User: The target is Activator of Hsp90 ATPase homologue 1/2-like C-terminal domain-containing protein.

Target sequence: MGNDGELLITRIFDAPREIIFKLWTNPEYTKQWMGPREHPAVYVEQDLRPGGVWRTCLRAVDGSGDLWQNGVYHEIKEPEKLVFTFVWEGDNDLPHKENLVTIIFSEHEGKTKMIFKQSVFESVTQRDGHQYGWNSSFDRLVEHLARVSKSD

Starting minibinder: RRFTLRELFQFLFSGSFEKFAEELRRSPELRGVSDETLFSALMAVVEELARRGEASFSLEEIQRLLAEELRR

Co-folded model of the target and the binder:
């Protein structure tokens, strides 16, 4: 009953909530940062409405293959909240039990505090693997923000 | 046996990790290391392997990198 089945990540991003929300909800921007460093996203589809489907292809940088994930949006409250389901596709060793993701964006000293929750996992290994993947992705989001500010 | 980033990534998410951990512990340097500690080290090693641009990695190379990570 403890937090073994629940993932909680808190991050501060150096951009307004409106920008961070857009990075989560516009496929052309989401594609720039989504996915861990070894499997960056190469395809992002987002039908951004309650009941709309999202789908992402993560491609291994060593050419070893693609991993697909998808879900359904439940709640979209721009610029402060997203709720959607999450599942890995395919015949592979990834977990195939559907999770729920809830994301809250709040203002934090001119920046964005993001609280990311995903649950319920069947094991601590599944939770920790997702923690790795999301933190790697969020590191890439930080790098993306730095690149955009410099090129402007 | 050689491993790809796709396979190593999946081990981080699944019950297959425990079997992989048993293989990893066949190295004297990793014998007795807990699953939790190997998991944390493997996360760091996968990040390193992603930077190398190689297509696959031997068990021995993975074991060596894990041992190096654990000594930090």
């Amino acid at each position: 009953m403890g937090n073994d089945g629940e993932l909680l990540i808190t991050r501060i991003f150096d951009a307004p909530r409106e920008i961070i929300f857009k990075l989560w909800t516009n496929p052309e921007y989401t594609k720039q940062w989504m996915g861990p460093r070894e499997h960056p996203a190469v395809y992002v589809e987002q039908d951004l409405r309650p009941g709309g489907v999202w789908r992402t292809c993560l491609r291994a940088v060593d050419g070893s293959g693609d991993l697909w994930q998808n879900g359904v949006y439940h709640e979209i409250k721009e610029p402060e909240k997203l709720v959607f389901t999450f599942v890995w596709e395919g015949d592979n060793d990834l977990p195939h039990k559907e999770n729920l993701v809830t994301i809250i964006f709040s203002e934090h000293e001119g920046k964005t505090k993001m609280i990311f929750k995903q649950s319920v996992f069947e094991s601590v290994t599944q939770r920790d693997g997702h923690q790795y993947g999301w933190n790697s992705s969020f590191d890439r989001l930080v790098e993306h923000l730095a690149r955009v500010s410099k090129s402007d | 046996r050689r491993f790809t980033l796709r396979e190593l990534f999946q081990f981080l998410f699944s019950g297959s990790f425990e079997k992989f951990a048993e293989e990893l512990r066949r190295s004297p340097e990793l014998r007795g290391v807990s699953d939790e500690t190997l998991f944390s080290a493997l996360m760091a090693v996968v990040e390193e392997l992603a930077r190398r641009g190689e297509a696959s990695f031997s068990l021995e190379e993975i074991q060596r990198l894990l041992a190096e990570e654990l000594r930090r």

All structures and binding outcomes here are computed, not measured.

What happens with tyrosine in place of the binder's Gln10 and arginine in place of its Glu47?

Reply: Gln10, in helix 1, touches target Asp93 and Leu94. Glu47, in helix 3, sits near target Glu38, forms a salt bridge with Arg37 and hydrogen-bonds to Tyr132 and Ser136. The design comes out behind in the prediction and has no reliable placement. Arginine may repel target Arg37, though either mutation could be responsible.

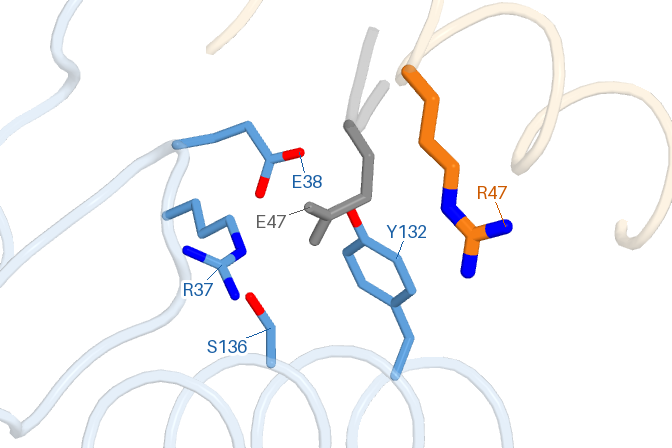
Arginine (orange) in place of Glu47 (gray), with target Arg37, Glu38, Tyr132 and Ser136 in blue. Throughout, dashed lines are the polar contacts of just the one model drawn; the discussion ignores those that don't recur across predictions.

User: What about glutamate in place of Ser16, a loop residue that hydrogen-bonds to target Asp93?

Reply: Predicted binding is reduced, and the binder's position is uncertain. The two acidic side chains probably repel each other.

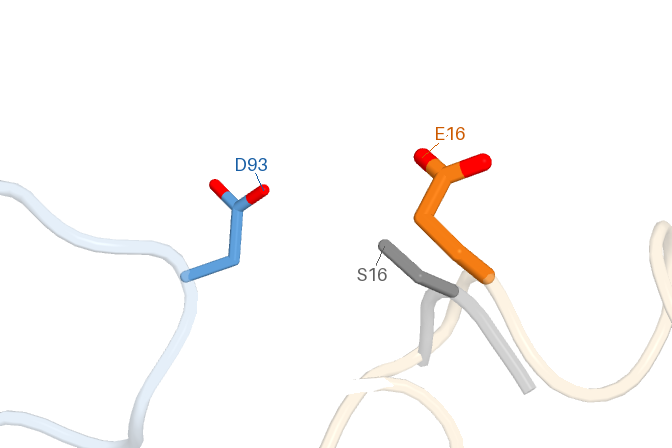
Glutamate in place of Ser16, beside target Asp93.

User: And lysine in place of Thr4, with alanine in place of both Leu12 and Met43?

Reply: Loop residue Thr4 touches target Ser64, while Leu12 and Met43 reach target Tyr132 from helices 1 and 3. This design falls behind in the prediction, with no dependable docking. The alanines may be too short to cover the tyrosine ring, but the lysine could also contribute.

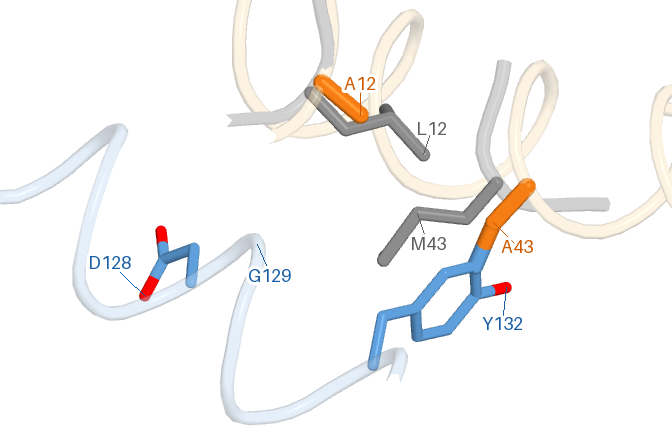
Alanine in place of Leu12 and Met43, with target Asp128, Gly129 and Tyr132.

User: In helix 1, Phe13 lies against target Trp88, Leu94, Pro95, Gly129 and His130. How does methionine fare in its place?

Reply: Predicted binding is improved, and this design becomes the parent for further mutations. Met13 keeps target Leu94, Gly129 and His130. A flexible hydrophobic chain may fit here more comfortably than a rigid ring.

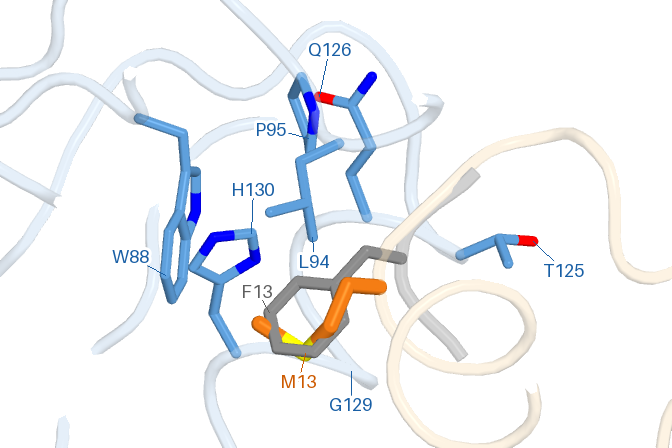
Methionine in place of Phe13, with target Trp88, Leu94, Gly129 and His130.

User: What about isoleucine in place of Met43 and glutamine in place of Glu47? Both old residues touch target Tyr132, and Glu47 still engages target Arg37 and Ser136.

Reply: The pair comes out ahead in the prediction and is carried forward. Both still touch Tyr132, Met13 reaches target Trp88, and the binder's Ser14–Gly15 loop gains backbone hydrogen bonds to target Gln126 and Thr125. Glutamine gives up the salt bridge but may relieve repulsion from target Glu38. Neither mutation can be credited alone.

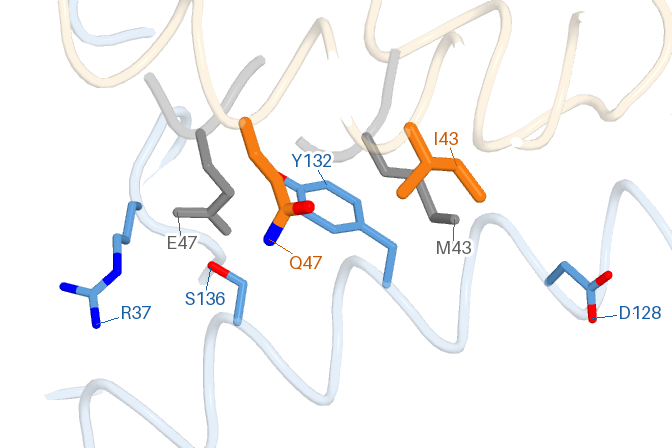
Isoleucine in place of Met43 and glutamine in place of Glu47, with target Arg37, Tyr132 and Ser136.

User: And methionine in place of Leu12, with arginine in place of Glu36?

Reply: Leu12 rests on target Tyr132, while Glu36, in helix 3, has no stable partner. Predicted binding is reduced. Met12 keeps Tyr132 and Arg36 pairs with target Asp128, but losing the loop's backbone bonds and the Gln47 contact may outweigh that gain.

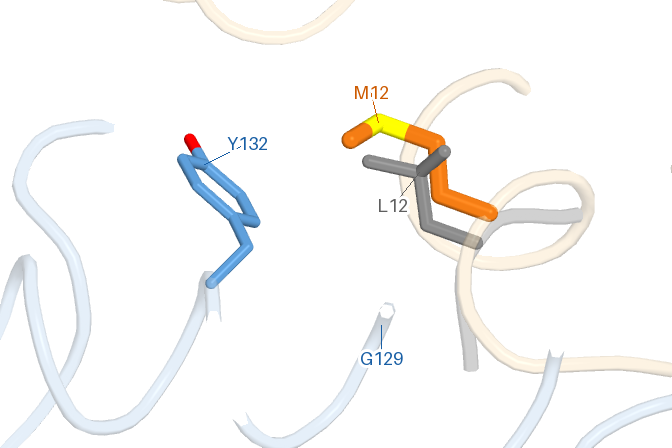
Methionine in place of Leu12, with target Gly129 and Tyr132.

User: How about leucine in place of Phe9 and tryptophan in place of Leu12?

Reply: Phe9, in helix 1, nestles among target Pro36, His39, Leu67 and Trp88, and Leu12 meets target Tyr132. The design comes out far behind in the prediction, without a trustworthy pose. Leucine may underfill the pocket, tryptophan may crowd the tyrosine, or both.

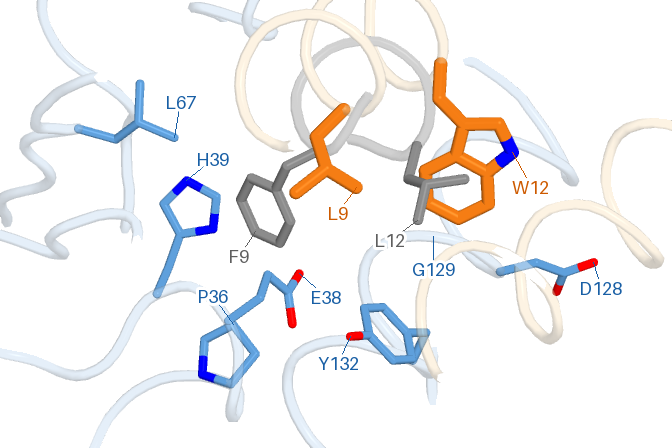
Leucine in place of Phe9 and tryptophan in place of Leu12, overlaid on the parent's pose, with target Pro36, His39, Leu67 and Tyr132.

User: Met13 touches target Trp88, Leu94, Gly129 and His130. What does glutamine do in its place?

Reply: Predicted binding is greatly reduced. Gln13 hydrogen-bonds to target Gly129 and His130 but loses Trp88, and the loop's backbone bonds disappear. The new bonds probably cannot repay the cost of burying a polar amide.

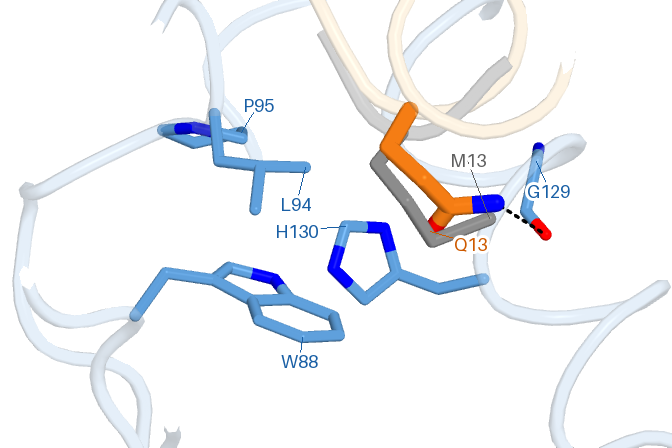
Glutamine in place of Met13, with target Trp88, Leu94, Gly129 and His130.

User: What about methionine in place of Leu12 alone, against target Tyr132?

Reply: It lands far behind in the prediction. The tyrosine contact survives, but the loop's backbone bonds vanish again, so leucine's branched shape may seat the binder better. The milder setback when Arg36 is also present suggests that arginine partly compensates.

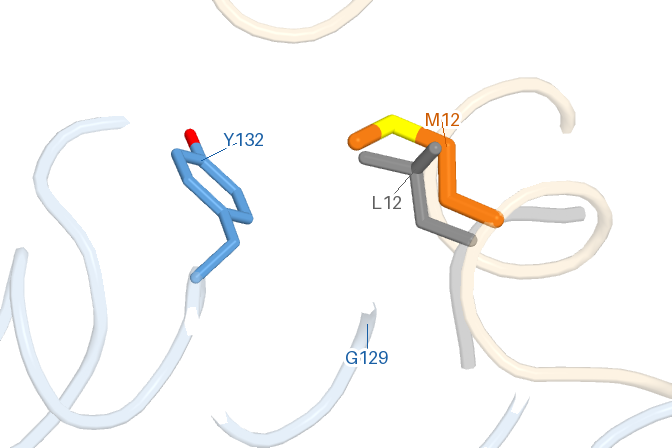
Methionine in place of Leu12, beside target Gly129 and Tyr132.

User: And phenylalanine in place of Leu5, threonine in place of Ser14 and aspartate in place of Glu54?

Reply: Leu5, in helix 1, contacts target Asp62, which loop residue Glu54 grazes. Ser14 has a backbone bond to target Gln126. Predicted binding is sharply reduced. Phe5 adds target Glu38 and Val61, Thr14 shifts to target Leu94, and Asp54 has no lasting contact. Losing the loop's backbone bonds may matter, but no mutation is isolated.

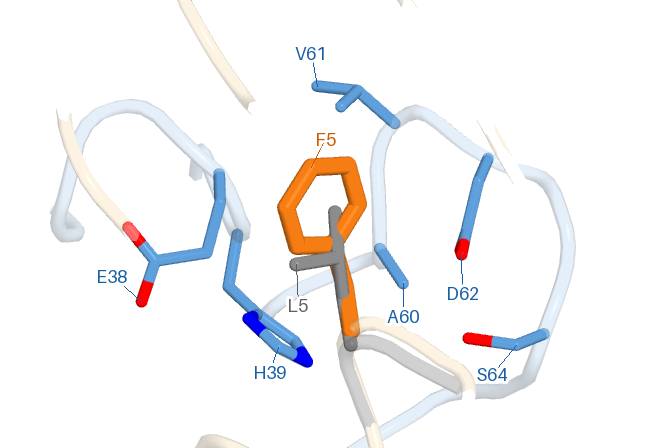
Phenylalanine in place of Leu5, with target Glu38, Val61 and Asp62.

User: How does arginine do in place of Gln10, which now touches only target Leu94?

Reply: It comes out behind in the prediction. Arg10 gains salt bridges to target Asp91 and Asp93 and reaches Leu67, so the contacts do not explain the result.

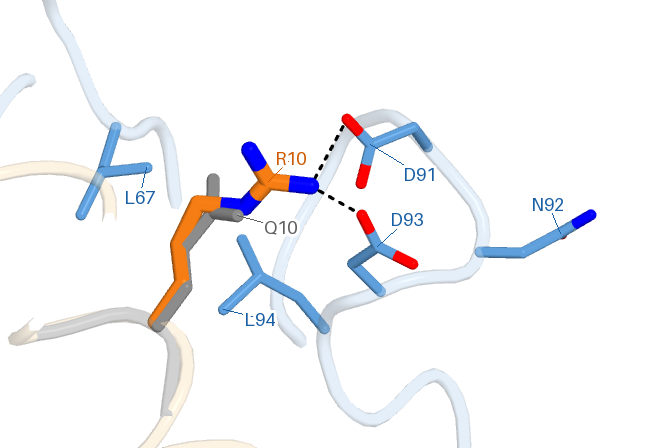
Arginine in place of Gln10, with target Leu67, Asp91, Asp93 and Leu94.

User: And arginine in place of Gln47, which leans on target Tyr132?

Reply: Predicted binding is much reduced. Arg47 keeps that contact, but Met13 loses target Trp88 and the loop's backbone bonds break. The longer, charged chain may shift how the binder sits.

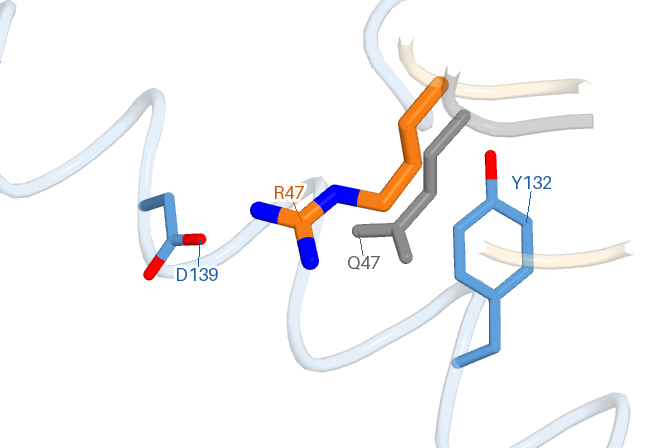
Arginine in place of Gln47, with target Tyr132 and Asp139.

User: What about aspartate in place of Glu7, alanine in place of Asp35 and methionine in place of Phe39?

Reply: Glu7, in helix 1, and Asp35, in helix 3, lack stable contacts, while nearby Phe39 touches target Thr125 and Gly129. This design comes out ahead in the prediction and becomes the parent. Met39 keeps Thr125, Ala35 brushes it, and Asp7 stays free. Phe9 gains target Leu58 and Gln10 gains target Leu67, perhaps reflecting a better fit for helix 1. The loop's backbone bonds are lost, so they are evidently dispensable.

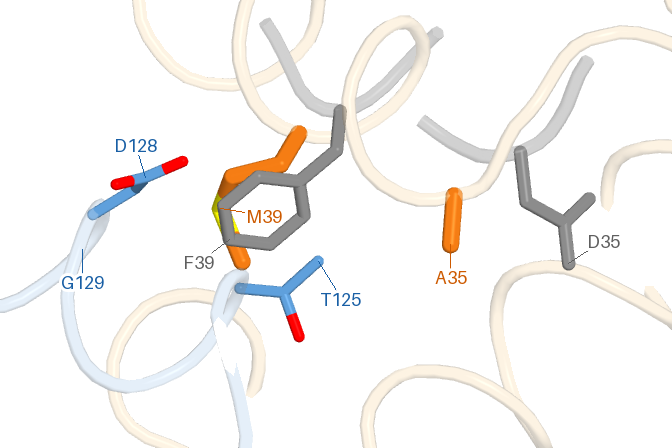
Methionine in place of Phe39 and alanine in place of Asp35, with target Thr125, Asp128 and Gly129.

User: And leucine in place of Phe11, a helix 1 residue with no consistent target contact?

Reply: Predicted binding is essentially unchanged, and the parent stays. Leu11 only grazes target Leu94, which suggests a peripheral position.

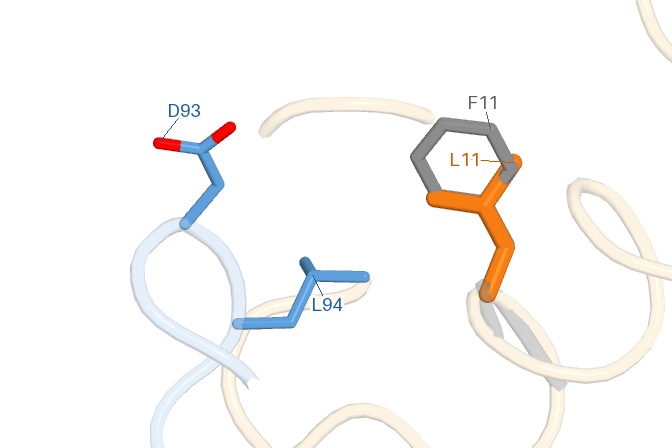
Leucine in place of Phe11, with target Asp93 and Leu94.

User: What about phenylalanine in place of Leu5, which contacts target Asp62, and glycine in place of Ala35, which brushes target Thr125?

Reply: The prediction puts this far behind. Phe5 again adds target Glu38 and Val61, and Gly35 still skims Thr125, but Phe9 and Gln10 lose their recently gained contacts. Both Phe5 designs suffer, hinting at excess bulk, although glycine could also loosen helix 3.

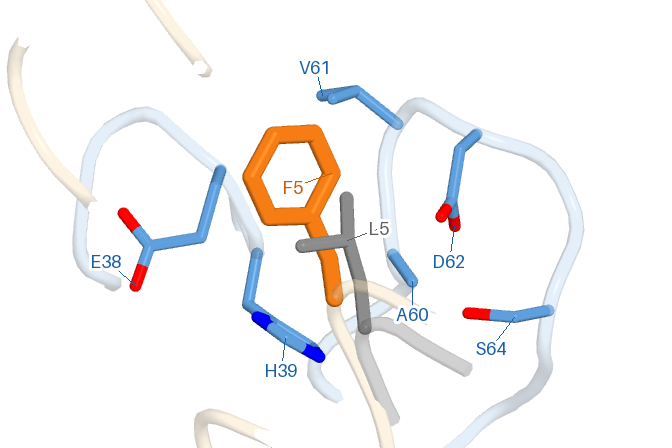
Phenylalanine in place of Leu5, beside target Glu38, Val61 and Asp62.

User: Phe9 now touches target Pro36, His39, Leu58, Leu67 and Trp88. What happens with serine in its place?

Reply: Predicted binding is greatly reduced. Ser9 reaches only target His39, with a hydrogen bond, and probably leaves the hydrophobic pocket mostly empty.

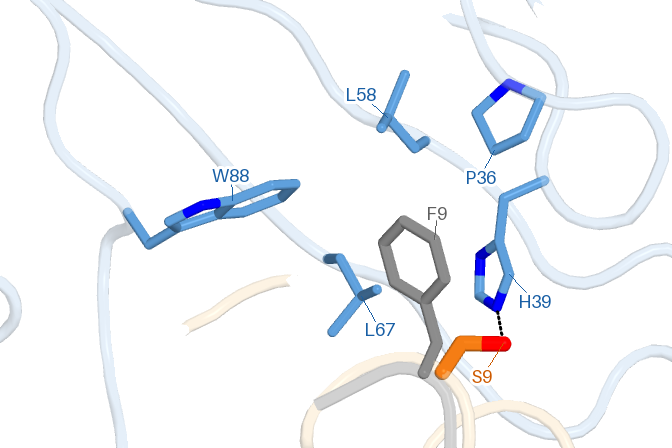
Serine in place of Phe9, with target Pro36, His39, Leu58, Leu67 and Trp88.

User: And lysine in place of Met39, with histidine in place of Ala55?

Reply: Met39 lies against target Thr125, and loop residue Ala55 grazes target Asp62. The design comes out far behind in the prediction. Lys39 trades Thr125 for a salt bridge with target Asp128, His55 hydrogen-bonds to the Asp62 backbone, and Phe9 loses target Leu58. These polar gains may not make up for the lost packing.

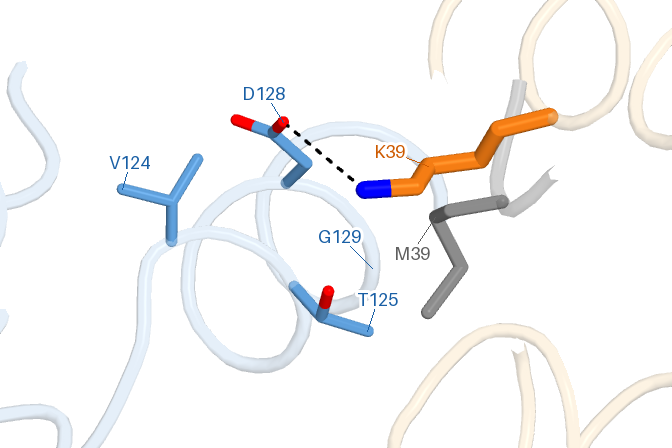
Lysine in place of Met39, with target Thr125 and Asp128.

User: How about arginine in place of Glu36, which now touches target Val124?

Reply: Predicted binding is improved, and the mutation is kept. Arg36 retains Val124 and forms a salt bridge with target Asp128, which appears to outweigh repulsion from target Arg127.

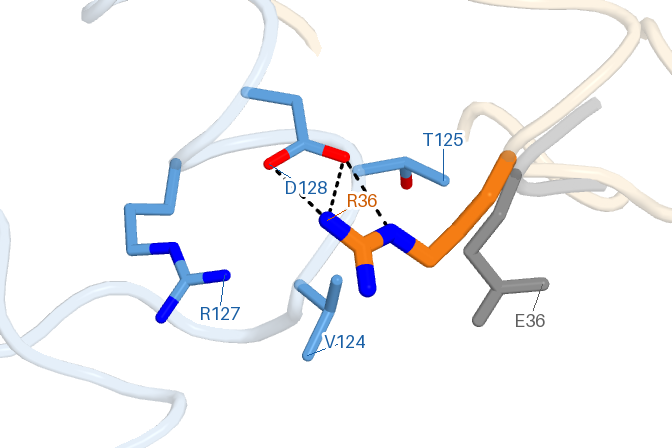
Arginine in place of Glu36, with target Val124, Arg127 and Asp128.

User: Which design is best overall?

Reply: That last one, which comes out far ahead of the start in the prediction and has a confidently modelled interface. It carries Asp7, Met13, Ala35, Arg36, Met39, Ile43 and Gln47.

Final sequence: RRFTLRDLFQFLMSGSFEKFAEELRRSPELRGVSARTLMSALIAVVQELARRGEASFSLEEIQRLLAEELRR

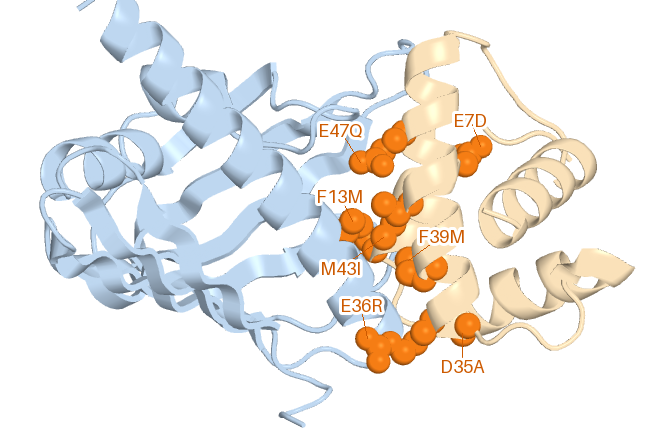
The final complex, with the target pale blue, the binder pale orange and the mutated side chains as orange spheres.

User: What does this target want from a binder?

Reply: The predictions favor a closely fitted hydrophobic face on helix 1: aromatic Phe9 in the target's pocket around Leu67 and Trp88, branched Leu12 on target Tyr132, and flexible, nonpolar Met13 by target His130. Binder Leu5 and Arg6 hold the target's Asp62–Leu67 stretch.

On helix 3, they favor arginine at 36, facing target Asp128. Ile43 and neutral Gln47 on target Tyr132, and Met39 on target Thr125, are also favored, though only as parts of combined mutations.

They argue against shrinking binder Phe9, replacing Leu12, or placing glutamine at 13, glutamate at 16 or arginine at 10 or 47. Phenylalanine at 5 and lysine at 39 are suspect but never isolated. Extra salt bridges and hydrogen bonds do not reliably improve predicted binding, especially when they cost nonpolar packing.